The starting design is a nanobody (VHH) modelled against a cupin type-2 domain-containing protein from Actinomycetota.

Target: MTDSGPWTVRNLREIDDAAAGHGFGEIQEARFASKELEATRTGLSLQRIKPDRSSAFAHRHREAEEIYVVLSGSGHAHLDGETIELRPLDALRVAPAVVRSFAAGPDGLELLALGAAHPGDAELIPPAG

Starting design: QVQLQESGGGSVQAGGSLKLSCAASGRSLSDYAVGWFRQAPGQDREFVATIFRNGGTNYADSVKGRFTISRDNAKNTGYLQMNSLKPEDTAVYYCAALTLSYDGTAELIAYWGQGTQVTVSS

Folding the sequences together gives this model.
Amino acid sequence: MTDSGPWTVRNLREIDDAAAGHGFGEIQEARFASKELEATRTGLSLQRIKPDRSSAFAHRHREAEEIYVVLSGSGHAHLDGETIELRPLDALRVAPAVVRSFAAGPDGLELLALGAAHPGDAELIPPAG
Amino acid sequence: QVQLQESGGGSVQAGGSLKLSCAASGRSLSDYAVGWFRQAPGQDREFVATIFRNGGTNYADSVKGRFTISRDNAKNTGYLQMNSLKPEDTAVYYCAALTLSYDGTAELIAYWGQGTQVTVSS
Repeated sequence: MTDSGPWTVRNLREIDDAAAGHGFGEIQEARFASKELEATRTGLSLQRIKPDRSSAFAHRHREAEEIYVVLSGSGHAHLDGETIELRPLDALRVAPAVVRSFAAGPDGLELLALGAAHPGDAELIPPAG
Repeated sequence: QVQLQESGGGSVQAGGSLKLSCAASGRSLSDYAVGWFRQAPGQDREFVATIFRNGGTNYADSVKGRFTISRDNAKNTGYLQMNSLKPEDTAVYYCAALTLSYDGTAELIAYWGQGTQVTVSS
């Protein structure tokens, strides 16, 4: 597992939910795949905001552009004070400095988050509300 | 790496107040958001409050209006002022230094204190 061969395969739903371990399990699930995939240049996570809940925190980046892809459910993104409705298979590009957080509709909101890996790049921000 | 020690727990009657402290060493707490969480016997750890580096705060609904989180970066210490305490606030309270992972994936990383018991009797 520590040897970086030329490929790695993992099922994202089999990765442990980090949100439960930090006391946020009633609000969201977050499965961070980069270490499991031994990725060094790409960040990937599977995230779910539970029905009618909102992100426990917002964040932004210094360098990394992020793309989010909605896998299921509905909700919206809060982007620097703007609200953008999200539906399955919407792809959302977010420039680094934009403060982003998400809120789920009645069926929850499940999405992938992808971006270049930049050490020390992310900043934790109070959620929009 | 940052190390945290909680203090200020104890026993109090319902309606009373306690102030918890979270002393940090090893690293500057100014580089982190500070969180307070609690765990009652047989329950999962529950979010209570966060104070972010920019001074913004977020509170669980169950404590909003009764608890106040603050920090003093010069003393390398976080605080939780708990007023109007109720028996359901009885728990071990943990402080946490919160940051996002170094790899840039926005994974939350928490460094936990050892906890302090708060008991509220009716």

Residues are numbered sequentially along each chain, not by an antibody scheme. In the binder's CDR3 loop, Leu100 and Leu108 both rest on the target's Phe57 and Leu124, while Tyr102 makes a backbone-to-backbone hydrogen bond with target Gly120. From CDR2, Phe52 covers the target's Phe57 and its stretch from Leu124 to Pro127. The binder's framework adds Phe37 and Phe47, both against target Phe24.

All structures and effects described here come from computation, not from experiment. Each mutant is made from and compared with the baseline, the best design so far.

## Mutant 1

What do L100P and L108F do in CDR3? Predicted binding is much weaker. Pro100 gives up the target's Phe57 and His59, while Phe108 keeps the leucine's neighbours but loses its backbone hydrogen bond to target His22. A rigid proline and a bulkier ring may both disturb the loop's fit.

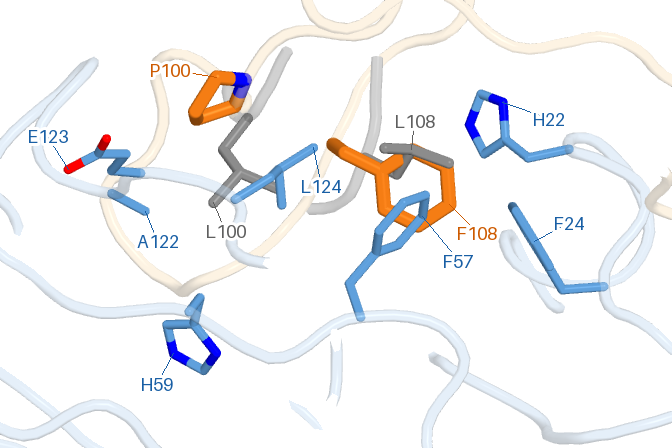
L100P and L108F, with old side chains gray, new ones orange, and target residues, including His22, Phe57 and Leu124, blue. Here and below, any dashes link polar atoms that lie close in one sampled model; the discussion ignores those that don't recur across predictions.

## Mutant 2

How do the neighbouring CDR3 mutations E107I and L108I fare? They come out far behind in the prediction. In the baseline, Glu107 lies against target Phe32, and Leu108 among the target's His22, Phe24, Phe57 and Leu124. The mutant has no reliable placement, so a poor fit for isoleucine, which branches nearer the backbone, is only a guess.

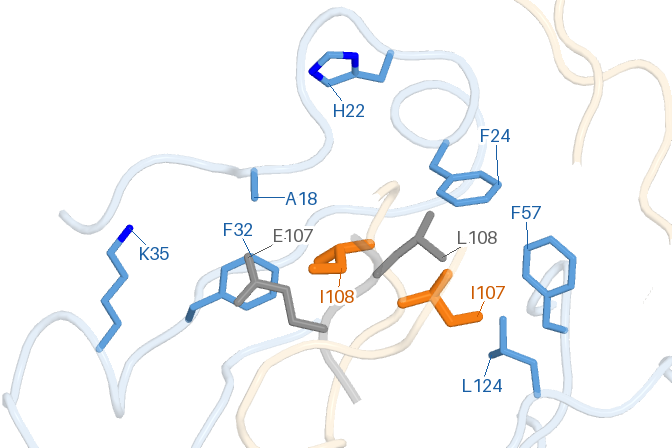
E107I and L108I with target His22, Phe24, Phe32 and Phe57.

## Mutant 3

What follows from G56V in CDR2 and L100Y in CDR3? The mutant is predicted to bind worse. Val56 settles against target Pro126, which glycine only grazes, but Tyr100 lacks the leucine's contacts with target Phe57 and Glu123. The binder's Phe47 also leaves target Phe24, suggesting that the added bulk unsettles packing elsewhere.

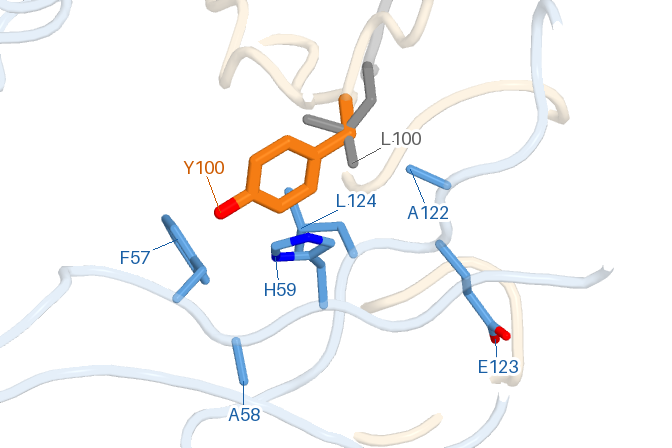
L100Y with target Phe57, His59, Ala122 and Leu124.

## Mutant 4

What happens when G56W and A106Y add aromatic rings to both loops? They are predicted to diminish binding sharply. The small original residues sit by the target's Pro126 and His59, respectively. There may be no room for rings here, though the modelled complex is too uncertain to show a clash.

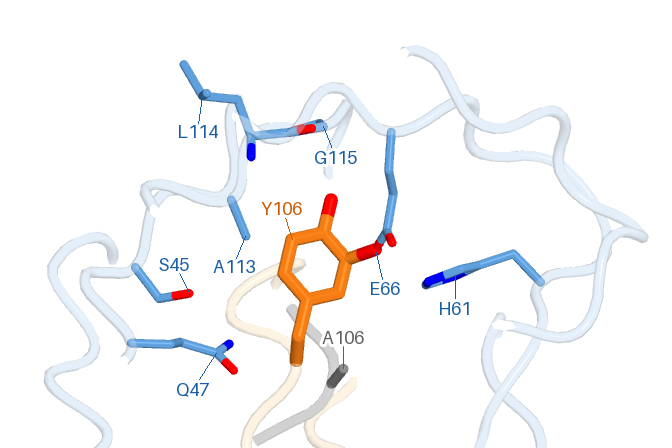
A106Y with target Gln47, His61 and Glu66.

## Mutant 5

How does the design respond to F52V and T105D? The predicted effect is strongly negative. Val52 reaches neither Leu124 nor Pro127 of the target, both covered by phenylalanine. In CDR3, Asp105 gains packing and a hydrogen bond to target Ser34, which threonine only brushes. However, the binder shifts and its Tyr102 loses hold of target Pro119 and Gly120, so the gains seem to cost established contacts.

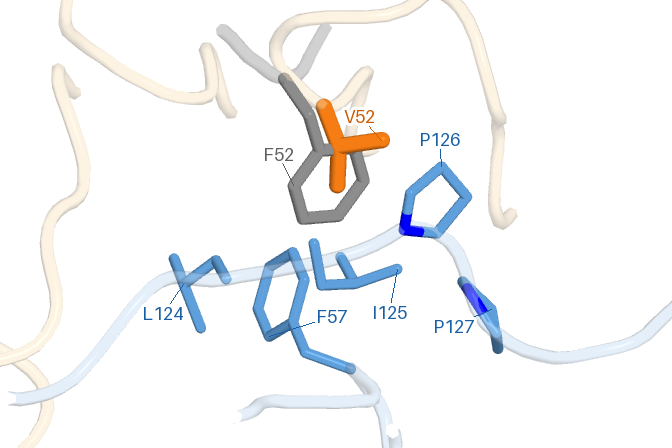
F52V with target Phe57 and Leu124 through Pro127.

## Mutant 6

Where do N58F in CDR2 and G104L in CDR3 leave the design? It comes out behind in the prediction. Phe58 keeps target Pro127 and adds Ala56. Leu104 meets the target's Ser34 and Ala117, whereas glycine makes little contact. Yet the binder's Tyr102 loses its backbone hydrogen bond to target Gly120, perhaps because the loop's shape depends on that glycine at 104.

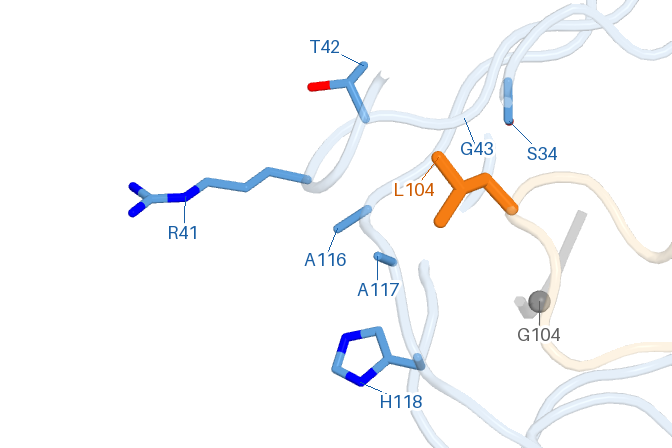
G104L with target Ser34, Ala117 and His118.

## Mutant 7

What comes of pairing L100Y with Y102F? This mutant is predicted to bind far worse. It enlarges a leucine seated on target Phe57 and Leu124 and removes the hydroxyl from a tyrosine beside target Pro119. No dependable arrangement emerges, so contacts cannot separate the two effects.

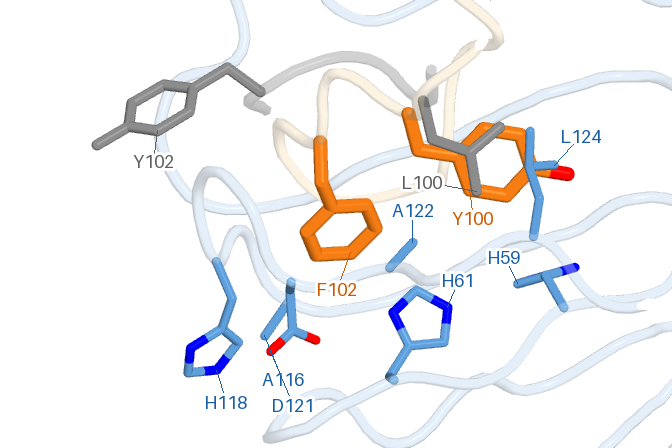
L100Y and Y102F with target His59, His61, His118 and Leu124.

## Mutant 8

What is the effect of G104Y together with L108F? Predicted binding is far weaker. Baseline Gly104 skims the target's His61, His118 and Asp121, while Leu108 sits among target rings. Two added aromatic side chains could crowd CDR3, but the mutant cannot be positioned with confidence.

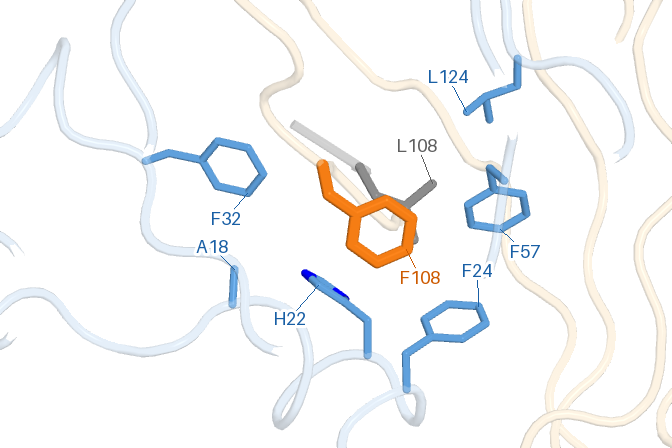
L108F with target His22, Phe24, Phe57 and Leu124.

## Mutant 9

How do L98V and A110T, at opposite ends of CDR3, affect the design? They are predicted to diminish binding. Val98, like the leucine, hardly reaches target Leu124. Thr110 turns a glancing contact with target His22 into packing and hydrogen bonds, and the binder's Trp112 joins it there. These apparent gains do not explain the result.

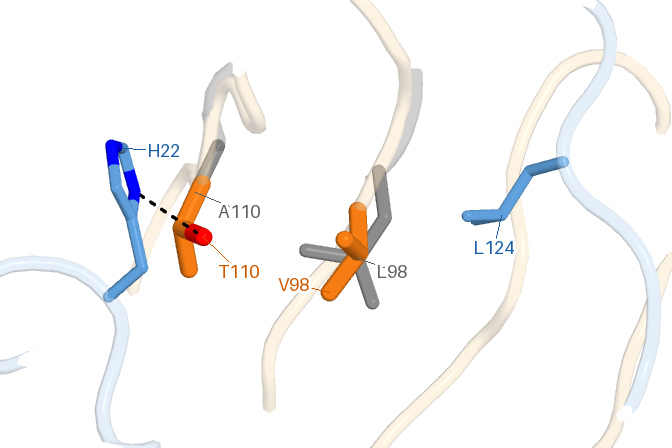
L98V and A110T with target His22 and Leu124.

## Mutant 10

What if F52E is combined with G104A? The pair comes out far behind in the prediction. Glutamate brings a charge to where Phe52 covers the target's nonpolar Phe57, Leu124 and Ile125, and burying it would probably be costly. Alanine may also restrict CDR3, but there is no trustworthy complex in which to check either idea.

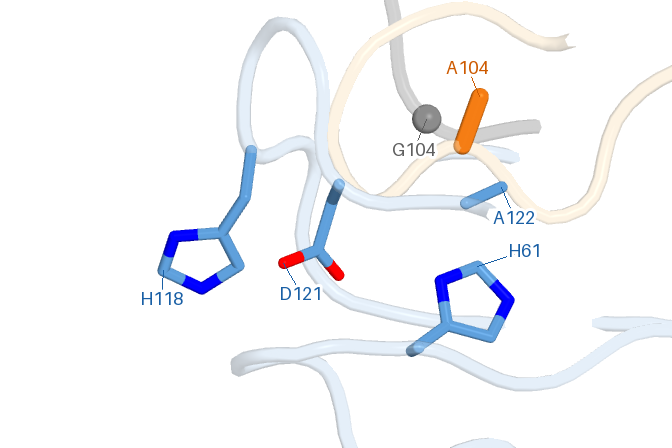
G104A, laid onto the baseline's pose, with target His61, His118 and Asp121.

## Mutant 11

How does a mutant with G56P and L100F compare? It is predicted to bind much worse. Proline stiffens the backbone near target Pro126, and phenylalanine puts a flat ring where leucine meets target Phe57, His59 and Leu124. Either could spoil the fit, and the binder's position is left unresolved.

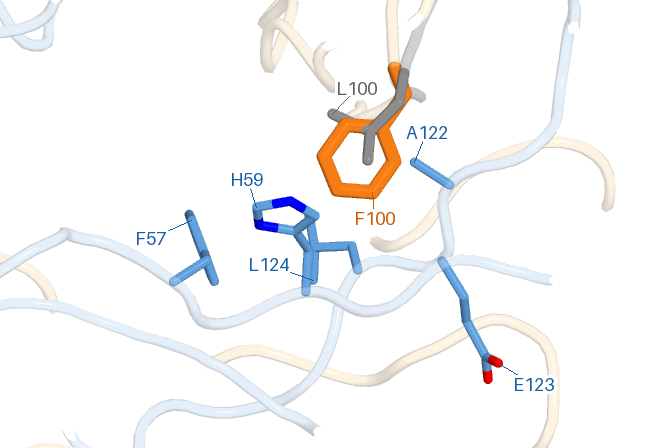
L100F with target Phe57, His59 and Leu124.

## Mutant 12

What does G56P do alongside A106R? The predicted effect is large and negative. Besides the proline in CDR2, a long, charged side chain replaces the methyl group resting on target His59. Strain or crowding is plausible, although the prediction settles on no convincing complex.

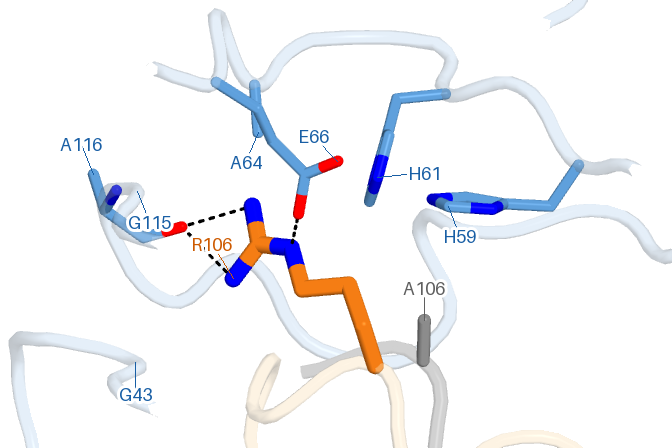
A106R with target His59, His61 and Glu66.

## Mutant 13

What results from L100Y with T105V? Predicted binding is much weaker. Val105 finds target Phe32, which threonine does not, but Tyr100 drops target Phe57 and Glu123, as in mutant 3. CDR2 loses contacts with target Pro126 and Pro127, and the binder's Asp44 approaches target Glu26, where like charges may repel.

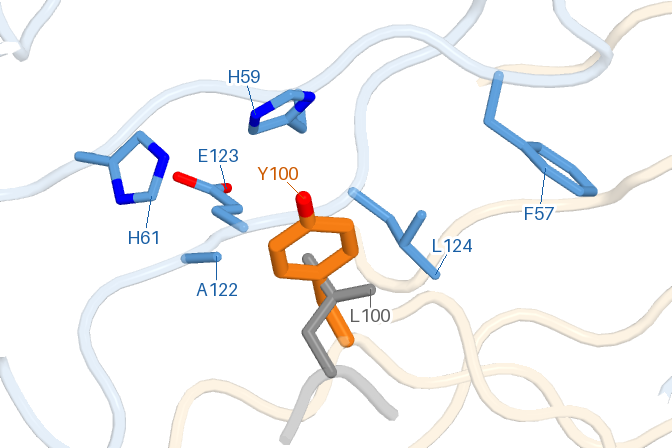
L100Y with target Phe57, His59, Glu123 and Leu124.

## Mutant 14

How do N54R in CDR2 and A110Q in CDR3 fare? They are predicted to boost binding, and both are carried into the new baseline. Arg54 trades asparagine's contact with target Pro126 for packing and a salt bridge with target Glu123, despite the like charge of target Arg60 nearby. Gln110 lies against target His22, which alanine scarcely reaches, and hydrogen bonds to its backbone. Both longer side chains appear to add polar partners while sparing the hydrophobic core, so neither can be credited alone.

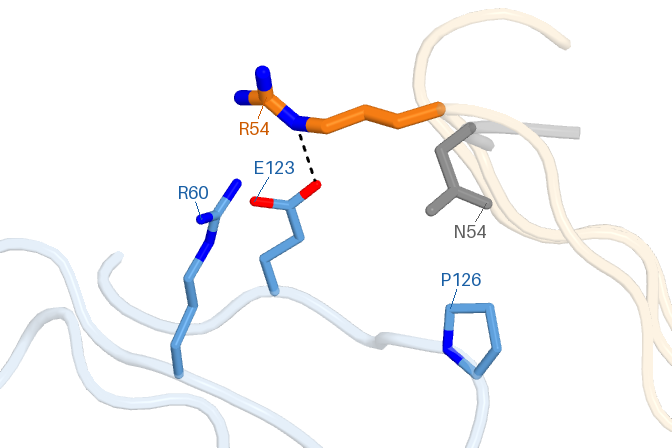
N54R with target Arg60, Glu123 and Pro126.

## Mutant 15

What happens with R54D and L108P? The mutant falls far behind the baseline in the prediction. Asp54 reverses the charge and loses the salt bridge to target Glu123. Pro108, which has no backbone NH to donate, loses the hydrogen bond to target His22 and exchanges the leucine's packing partners for target Phe32. The binder shifts, and its Leu100 parts from target His59 and Glu123.

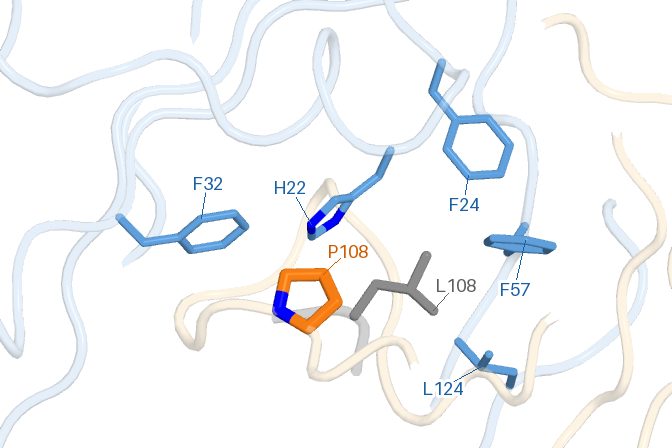
L108P with target His22, Phe24, Phe32 and Phe57.

## Mutant 16

What do F52R and G56S bring to CDR2? They are predicted to diminish binding greatly. Arginine probably suits the nonpolar target patch under Phe52 poorly, and serine adds a side chain near target Pro126. The mutant's placement is too doubtful for its contacts to be read.

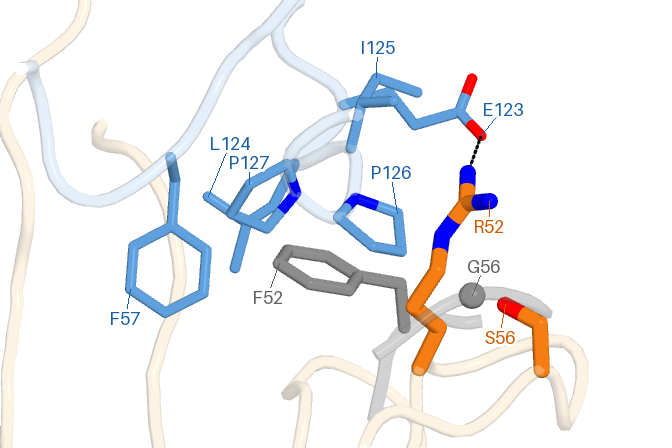
F52R and G56S with target Phe57 and Glu123 through Pro127.

## Mutant 17

How does the design take F52L and Y102F? It is predicted to bind far worse. Leucine keeps position 52 hydrophobic but lacks the broad ring, while Y102F strips the hydroxyl from a residue that meets target His118 and Pro119 in this baseline. Either feature may matter, and no reliable structure shows which.

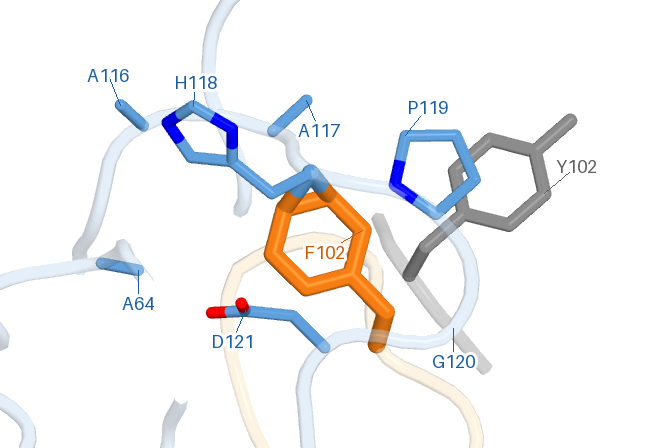
Y102F with target His118, Pro119 and Gly120.

## Mutant 18

What follows from R54K and L98I? Predicted binding is stronger, and this mutant becomes the baseline. Lys54 loses arginine's packing on target Glu123 but keeps the salt bridge, still close to target Arg60. Ile98 rests against target Leu124, which leucine only brushes. Isoleucine's shape may fill that space better than leucine or the shorter valine, though the two mutations are not tested separately.

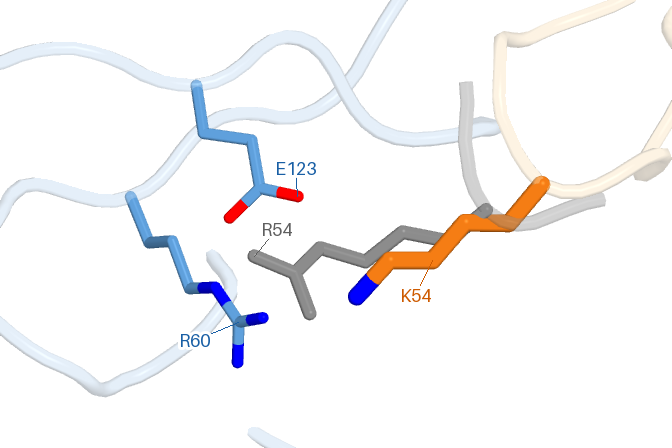
R54K with target Arg60 and Glu123.

## The resulting design

The best design overall is mutant 18, which differs from the start by N54K, L98I and A110Q. It is predicted to bind better than the starting design, with moderate confidence in the modelled interface.

Final design: QVQLQESGGGSVQAGGSLKLSCAASGRSLSDYAVGWFRQAPGQDREFVATIFRKGGTNYADSVKGRFTISRDNAKNTGYLQMNSLKPEDTAVYYCAAITLSYDGTAELIQYWGQGTQVTVSS

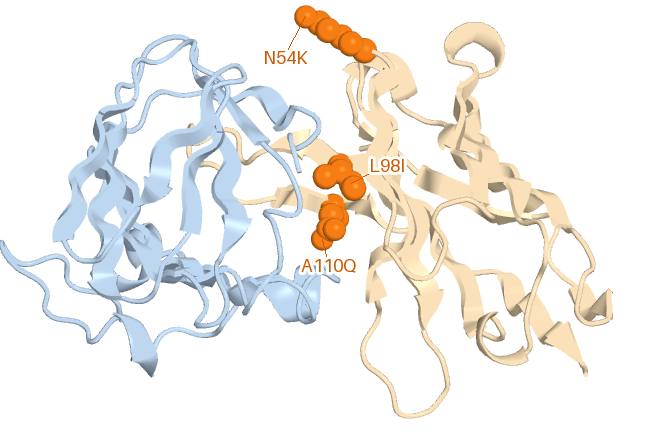
The whole final complex, with the target pale blue, the binder pale orange, and the side chains from N54K, L98I and A110Q as orange spheres.

## What this target wants

The predictions favor a closely fitted hydrophobic core around the target's Phe24, Phe57 and Leu124. The binder supplies an aromatic ring at 52, leucines at 100 and 108, and framework phenylalanines at 37 and 47. Backbone hydrogen bonds from its Tyr102 and Leu108 to the target's Gly120 and His22 appear to hold CDR3 in place.

Around that core, they favor a positive side chain at 54 to pair with target Glu123, glutamine at 110 to reach the backbone of target His22, and isoleucine at 98 against target Leu124. Because the mutations come in pairs, each preference is an inference.

The predictions argue against shrinking or charging the binder's Phe52, putting rings or proline at 100 or 108, and removing the hydroxyl of Tyr102. They also favor keeping its Gly56, Gly104 and Ala106 small. Extra contacts alone are no guarantee, and the favored designs add theirs at the edges while keeping the core side chains.